# Redesigning a minibinder for a PTS EIIB domain

The starting design is a helical minibinder of 83 residues that rests its first and third helices against the target, a PTS EIIB type-3 domain-containing protein from Erysipelotrichales.

Target sequence: MKILLVCAGGLSSSIVMKKVRKYGEEIGEDIVIEAVGVADCEEEAQKGYDCVLTAPQVRNRFKELQKMVSIPIEAMAPQDYAIGNAKNIVALAKKISAGKA

Starting binder: SDAEIRRGVLEFNQEMLDLMQQMRRRHPAIFTAEIDRRFGRLREHYRRLANDPDASLRELFALYEALNAFDEDLEEALRRARN

Backbone model:
């Protein structure tokens, strides 16, 4: 599972990514997650990601981002991002990646 | 549970402040007097909430939102310093 996180702040995204990677290790799954800003999202999304998840801080850019990428994209719930709820974040990623059939 | 969410937000807020302190050490120039005062107020706000067993989830998320706004401003300041 390879997740692209679109964010506005580098520090909060690094905390979220750390928790997601740790969760992957705990459940025995190979979970790759990388962060990018809005400006670089279109180019980065072409590098073999399974899905895009957007941070709450970039919610007002969601429609724009949705038009830019051909892979599944969804906004994270603010509460899940705020506490770094890796279980819910990974579940969302799996849900939208599976639905792209 | 409320207790689990409360712990998670406190941990996240503490981790944010720790990372900001590391950024301050590596990039002291972007911590102007104004930014440094704002950082000080955020650290004090965290101390009050962390020491208050009755701190509401709303208060904890208010600090979380303030920390994210500061993170965005720090990211912008860092970008300008590189250019």
């Amino acid at each position: 599972m390879k997740i692209l996180l679109v964010c506005a702040g580098g520090l909060s995204s690094s905390i979220v990514m750390k928790k997601v990677r740790k969760y992957g290790e705990e459940i025995g799954e190979d979970i790759v997650i990388e962060a990018v800003g809005v400006a670089d999202c279109e180019e980065e999304a072409q590098k073999g990601y399974d899905c895009v998840l957007t941070a709450p801080q970039v919610r007002n850019r969601f429609k724009e981002l949705q038009k830019m990428v051909s892979i599944p994209i969804e906004a994270m719930a603010p509460q899940d991002y705020a506490i770094g709820n890796a279980k819910n974040i990974v579940a969302l990623a799996k849900k939208i990646s599976a639905g792209k059939a | 549970s409320d207790a689990e969410i409360r712990r998670g937000v406190l941990e996240f807020n503490q981790e944010m402040l720790d990372l900001m302190q590391q950024m301050r050490r590596r990039h002291p120039a972007i911590f102007t007097a104004e930014i440094d005062r704002r950082f000080g107020r955020l650290r004090e706000h965290y101390r009050r909430l962390a020491n208050d067993p009755d701190a509401s989830l709303r208060e904890l998320f208010a600090l979380y939102e303030a920390l994210n706004a500061f993170d965005e401003d720090l990211e912008e300041a860092l970008r300008r310093a590189r250019n």

From helix 1, the binder's Phe12 sits among the target's Ser12, Ile15, Val16, Ala82 and Ile83, while its Met16, Leu19 and Met20 gather around target Leu11. From helix 3, Phe61 and Tyr64 cover target Ala82, Asn68 hydrogen-bonds to target Ser12 and Gln57, and Asp71 to the backbone of target Leu11 and Ser12.

Every structure and change in binding here is computed, not measured. Each mutant is built on and compared with the template, the best design so far. All mutations are in the binder.

1. True or false: F12V+Y64H+D71E weakens predicted binding. False, it barely shifts. The smaller Val12 loses target Ser12 and Val16, His64 stays on target Ala82, and Glu71 bonds to the backbone of target Gly10 and Leu11. New salt bridges to target Lys18 and Lys19 may offset the lost packing. The template stays.

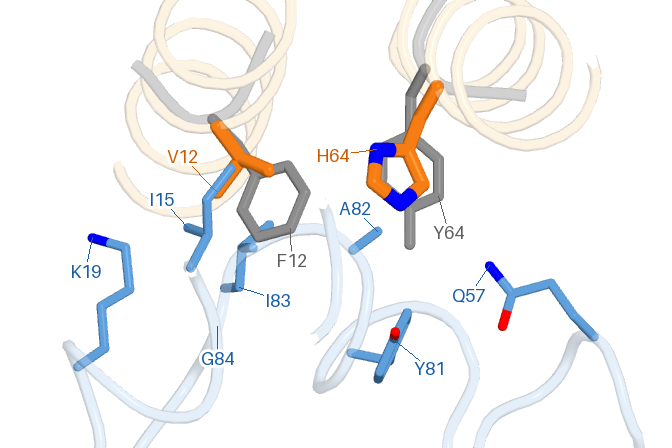
F12V and Y64H near target Ile15, Ala82 and Ile83, with old side chains gray, new ones orange and target residues blue. The close-ups each come from a single predicted structure, whose polar contacts are dashed; a bond that most other predictions lack is treated as absent in the text.

2. Is the binder predicted to bind better with F12W? No, far worse. The mutant has no reliable placement on the target, so there are no contacts to compare. Tryptophan's double ring is probably too big for the hollow Phe12 occupies.

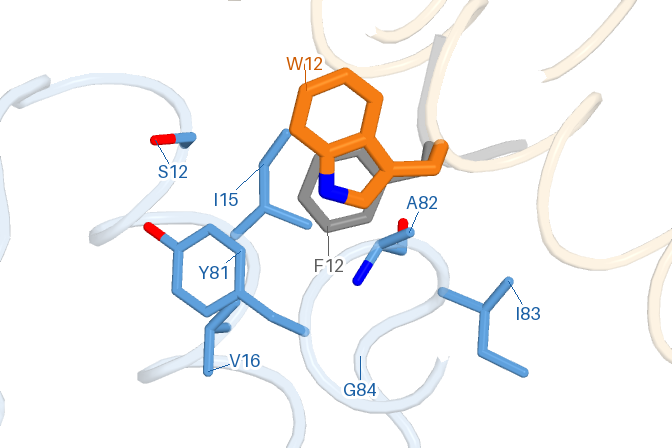
F12W with target Ser12, Ile15, Val16, Ala82 and Ile83.

3. Real talk, is N68L+D71E+E75F bad news for binding? No, predicted binding rises. Leu68 gives up asparagine's bond to target Ser12, but packs against target Gln57 and bonds to it through the backbone. The longer Glu71 keeps aspartate's backbone bonds and adds hydrogen bonds to target Ser12 and Gln57. Phe75 covers target Gly9, Gly10 and Leu11, where glutamate only grazed Gly10, and exposed glycines suit a flat ring. The credit can't be divided, and all three enter the template.

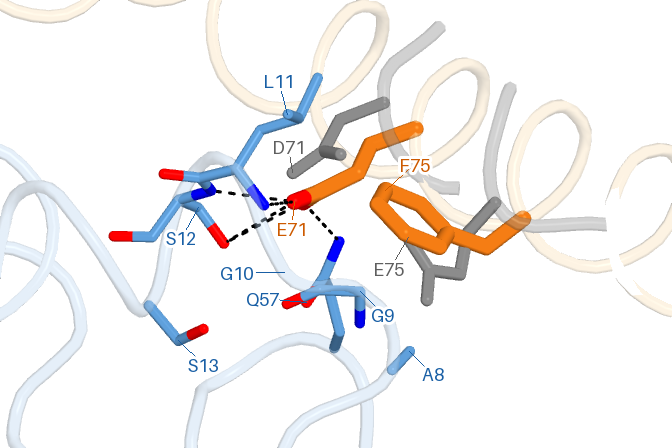
D71E and E75F beside target Gly9, Gly10, Leu11, Ser12 and Gln57.

4. True or false: Y64E makes for a weaker binder in the model. False, it is about the same. Glutamate touches target Ala82 as tyrosine did, and the binder's Phe12 regains contacts with target Val16 and Ile83 that lapsed in mutant 3. The tyrosine seems to contribute little, though the swap isn't kept.

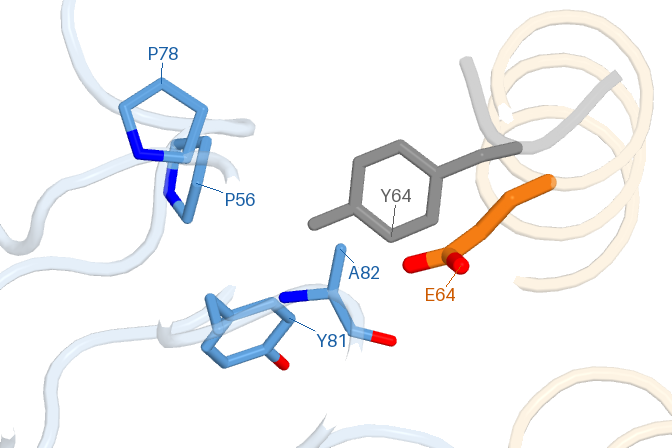
Y64E near target Tyr81 and Ala82.

5. Does Y64F improve predicted binding? Yes, it does. Without the hydroxyl, the ring packs against target Tyr81 as well as Ala82, and the binder's Val9 and Phe12 recover target Ile83. A wholly nonpolar ring plausibly suits this patch better than tyrosine or glutamate. Phe64 joins the template.

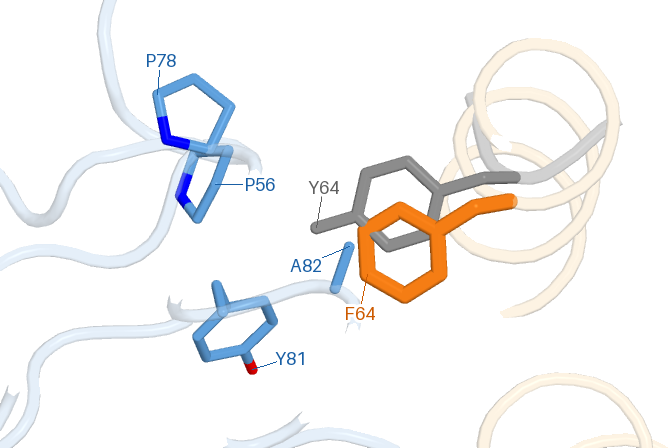
Y64F near target Pro78, Tyr81 and Ala82.

6. Is D54R bad news for binding? No, the prediction is neutral. Neither residue makes lasting contact with the target from this binder loop, which probably explains why reversing the charge matters so little. The template is unchanged.

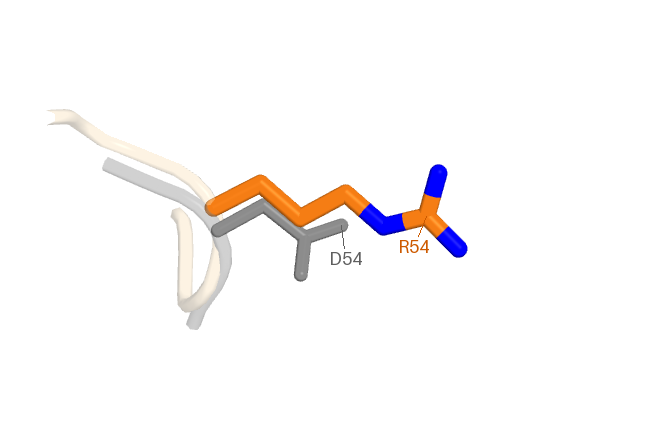
D54R, with no target residue close enough to draw.

7. True or false: F12Y+E71A is predicted to weaken binding. True, and by a lot. No dependable arrangement of the complex emerges. Tyrosine brings a hydroxyl into a largely nonpolar hollow, and alanine cannot make Glu71's hydrogen bonds to target Leu11, Ser12 and Gln57. Either could be responsible.

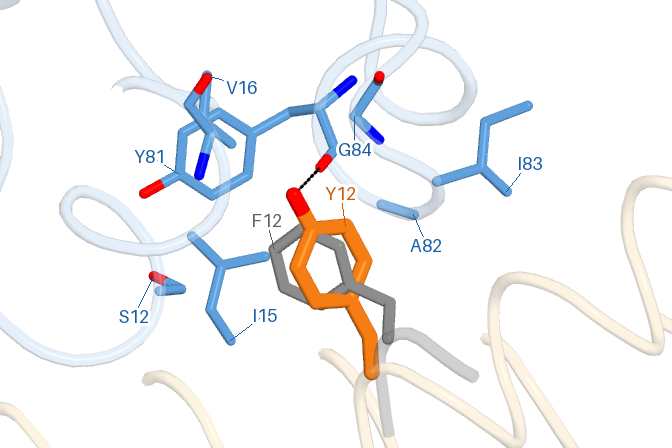
F12Y among target Ser12, Ile15, Val16 and Ala82.

8. Does the modelled binder do better with I5M? Yes, better. Near the start of helix 1, isoleucine only brushes target Ile83, whereas methionine settles against it. The longer, flexible chain likely closes a gap between nonpolar surfaces. Met5 is carried forward.

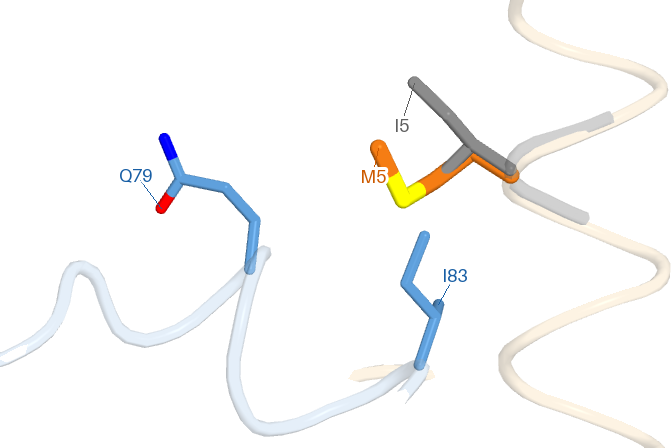
I5M beside target Gln79 and Ile83.

9. Is R6K+A33P+L57F bad news? No, predicted binding holds about level. Positions 6 and 33 have no steady hold on the target before or after, and Phe57, on helix 3, only skims target Gln79. The binder's Phe61 picks up target Pro78 while its Val9 loses target Ile83. None of the three is kept.

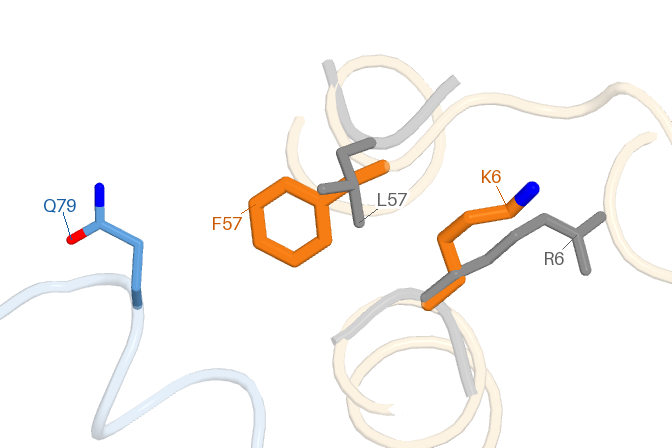
L57F and R6K, with target Gln79.

10. True or false: L68M+E72L lowers predicted affinity. True, it falls. Met68 keeps leucine's contacts with target Gln57 and adds Ser12, and Leu72 lies on target Ala8 as glutamate did. The losses appear on helix 1, where Met5 and Phe12 both leave target Ile83 and Phe12 also leaves Val16. The pair may shift how the binder sits, and is dropped.

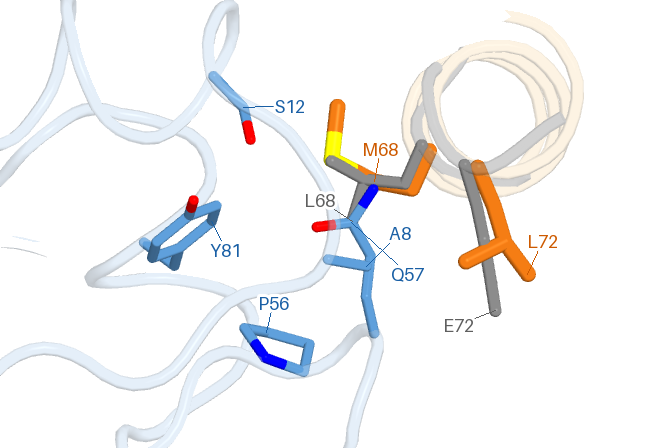
L68M and E72L near target Ala8, Ser12 and Gln57.

11. Is binding predicted to improve with F12Y alone? No, it is far worse. Tyr12 gains a hydrogen bond to the backbone of target Ser12 but loses Ile83 and Gly84. Like tryptophan, it probably overfills the hollow. This mutation is harmful enough by itself that mutant 7 says little about E71A.

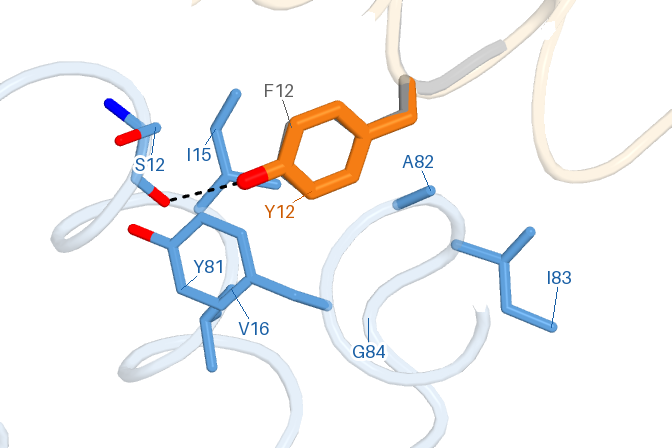
F12Y with target Ser12, Val16, Ile83 and Gly84.

12. Is L68H bad news for binding? Yes, predicted binding suffers badly. Histidine touches target Ser12, Gln57 and Tyr81 and hydrogen-bonds to Gln57. Meanwhile, the binder's Glu71 loses its own bond to that glutamine and its packing on target Ser12. The rigid polar ring may be crowding out a more useful interaction.

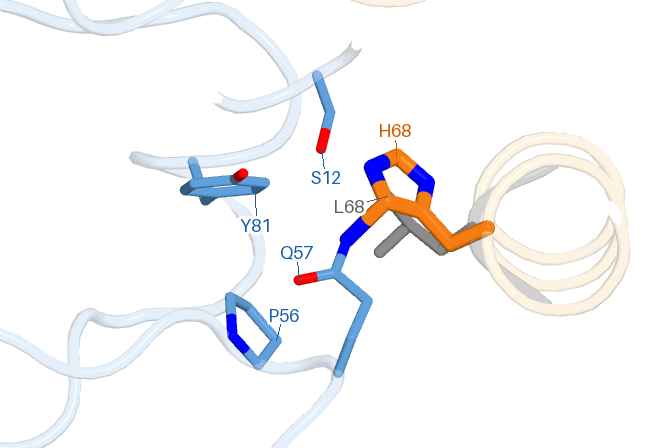
L68H among target Ser12, Gln57 and Tyr81.

13. True or false: F12V+L68A weakens the modelled binding. False, it hardly moves. Val12 keeps target Ile15, Ala82 and Ile83 but loses Ser12, Val16 and Gly84, and Ala68 still touches target Gln57 without the backbone bond. As in mutant 1, binder Glu11 forms a salt bridge with target Lys19, which may compensate. The template keeps Phe12 and Leu68.

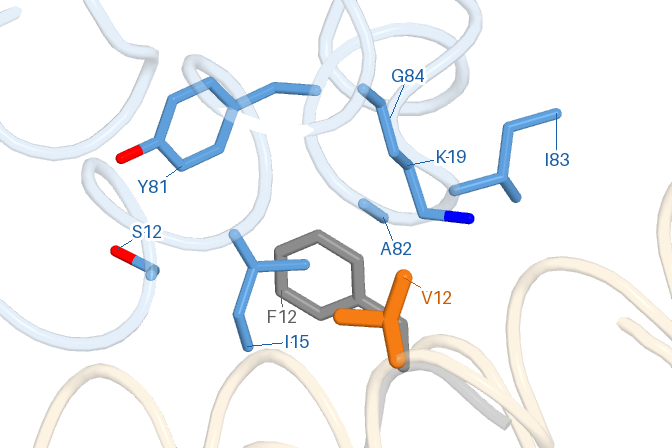
F12V near target Ile15, Lys19, Ala82 and Ile83.

14. Is the binder expected to bind better with V9A+L57F? Yes, it improves. Ala9 withdraws from target Ile83 to a glancing contact, Phe57 now rests on target Gln79, and binder Phe61 moves from that glutamine to target Pro78. L57F brought no gain in mutant 9's combination, so the smaller Ala9 may let the ring settle, though neither is tested alone. Both enter the template.

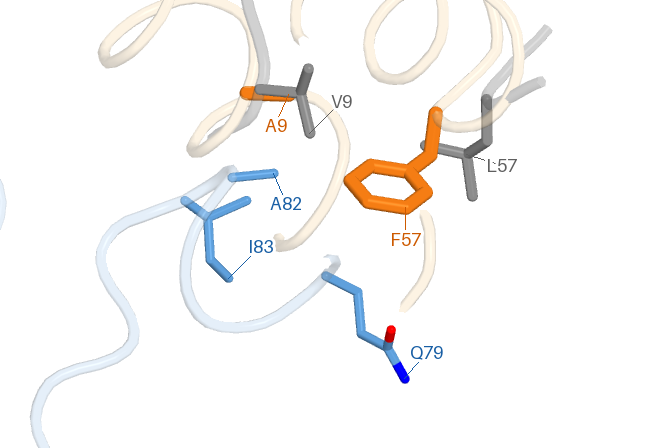
V9A and L57F beside target Gln79, Ala82 and Ile83.

15. Is L68I bad news? No, it is neutral in the prediction. Isoleucine preserves the packing and backbone bond with target Gln57, though it misses Tyr81, which leucine reaches in this template. Binder Glu71 adds a bond to the backbone of target Gly10. The two isomers seem interchangeable, and Leu68 stays.

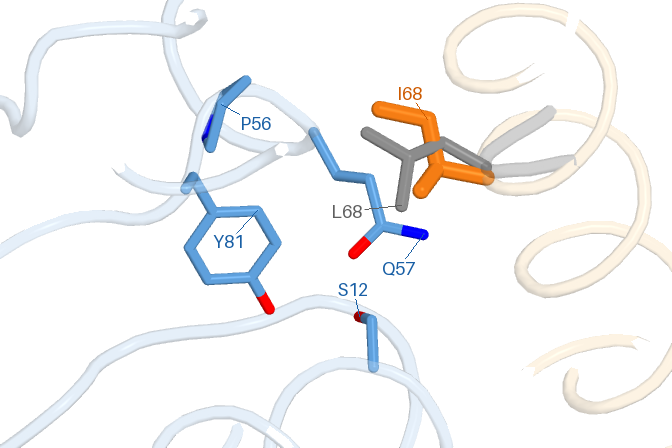
L68I near target Gln57 and Tyr81.

16. True or false: G8I+E71Q reduces predicted binding. True, sharply. Ile8 packs against target Ile83, which glycine hardly reached. Gln71 retains the bonds to target Leu11 and Ser12 but loses Gln57. It also lacks glutamate's negative charge, which should suit the backbone NH groups at the start of a target helix. That is a plausible cause, but crowding by Ile8 could contribute.

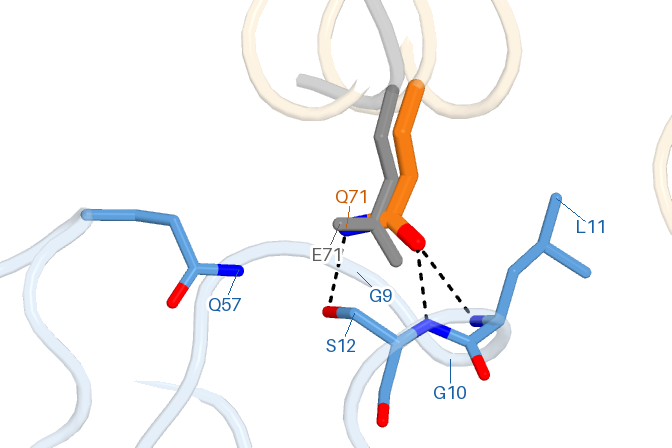
E71Q beside target Gly9, Leu11, Ser12 and Gln57.

17. Does E15L+F64A+L68V give better predicted binding? No, much worse. Leu15 stays on target Ile15 but cannot form glutamate's salt bridge with target Lys18. Ala64 and Val68 both lose target Tyr81, Val68 drops the backbone bond to target Gln57, and binder Phe12 loses part of its hollow. With so much removed together, no single mutation can be blamed.

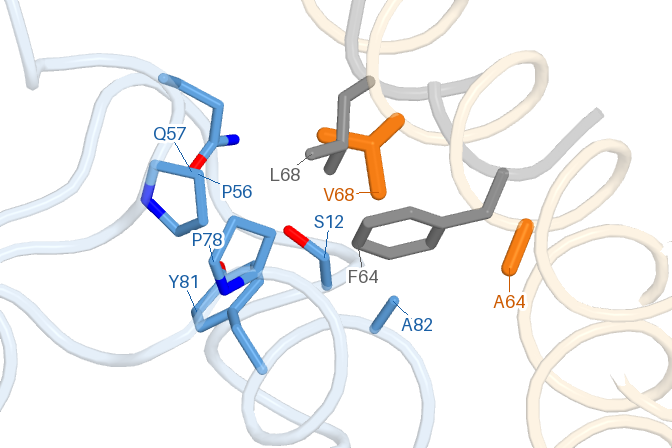
L68V and F64A near target Gln57, Tyr81 and Ala82.

18. Real talk, is G8L+A9L bad news for binding? Yes, predicted binding drops. Leu8 presses on target Ile83 and Leu9 on target Ala82, where glycine and alanine made only faint contact, and binder Phe12 loses target Gly84. The added bulk may prop helix 1 away from the surface. The template stands.

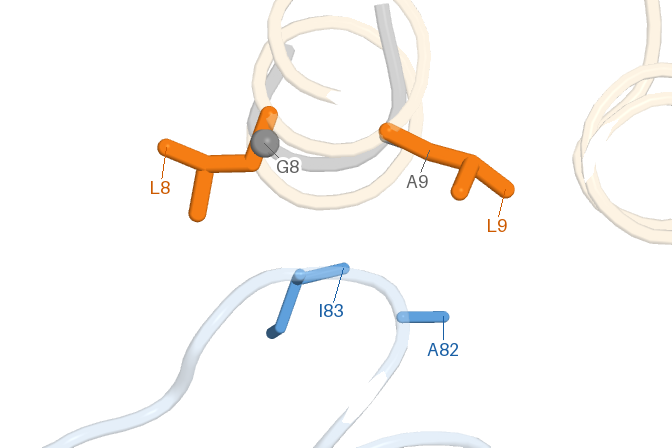
G8L and A9L against target Ala82 and Ile83.

The best design is mutant 14, carrying I5M+V9A+L57F+Y64F+N68L+D71E+E75F. It is predicted to bind far better than the starting design, and its interface is modelled with confidence.

Final binder: SDAEMRRGALEFNQEMLDLMQQMRRRHPAIFTAEIDRRFGRLREHYRRLANDPDASFRELFALFEALLAFEEDLFEALRRARN

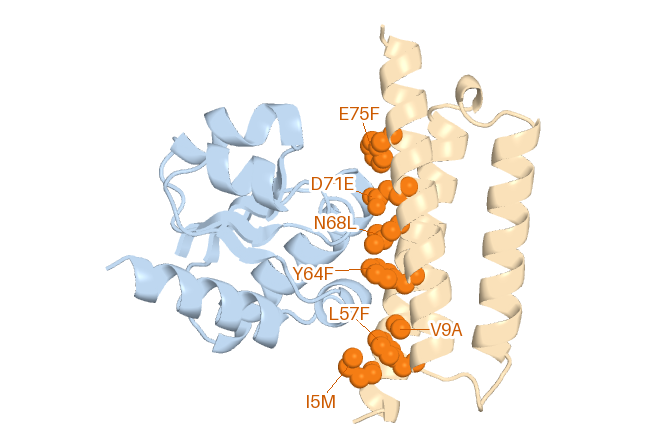
The final complex, with the target pale blue, the binder pale orange and side chains that differ from the start as orange spheres.

So what does this target want? The predictions favor nonpolar cover around a small polar center. On binder helix 1, that means Phe12 in the hollow between target Ile15, Val16 and Ile83, Met5 reaching target Ile83, and Met16, Leu19 and Met20 around target Leu11, with Glu15 pairing with target Lys18.

On helix 3, they favor phenylalanines at 57, 61 and 64 along the target's stretch from Pro78 to Ala82, and another at 75 over target Gly9 to Leu11. Leucine or isoleucine suits position 68, beside target Gln57. Glu71 supplies the polar center, bonding to target Leu11, Ser12 and Gln57. Support for Phe57, Glu71 and Phe75 comes only from combined mutations.

The clearest things to avoid are tyrosine or tryptophan at binder position 12, although valine is tolerated in combination, and histidine at 68. Less certainly, the predictions also disfavor bulk at 8 and 9, removing the charge at 71, and trimming 64 and 68 while giving up Glu15.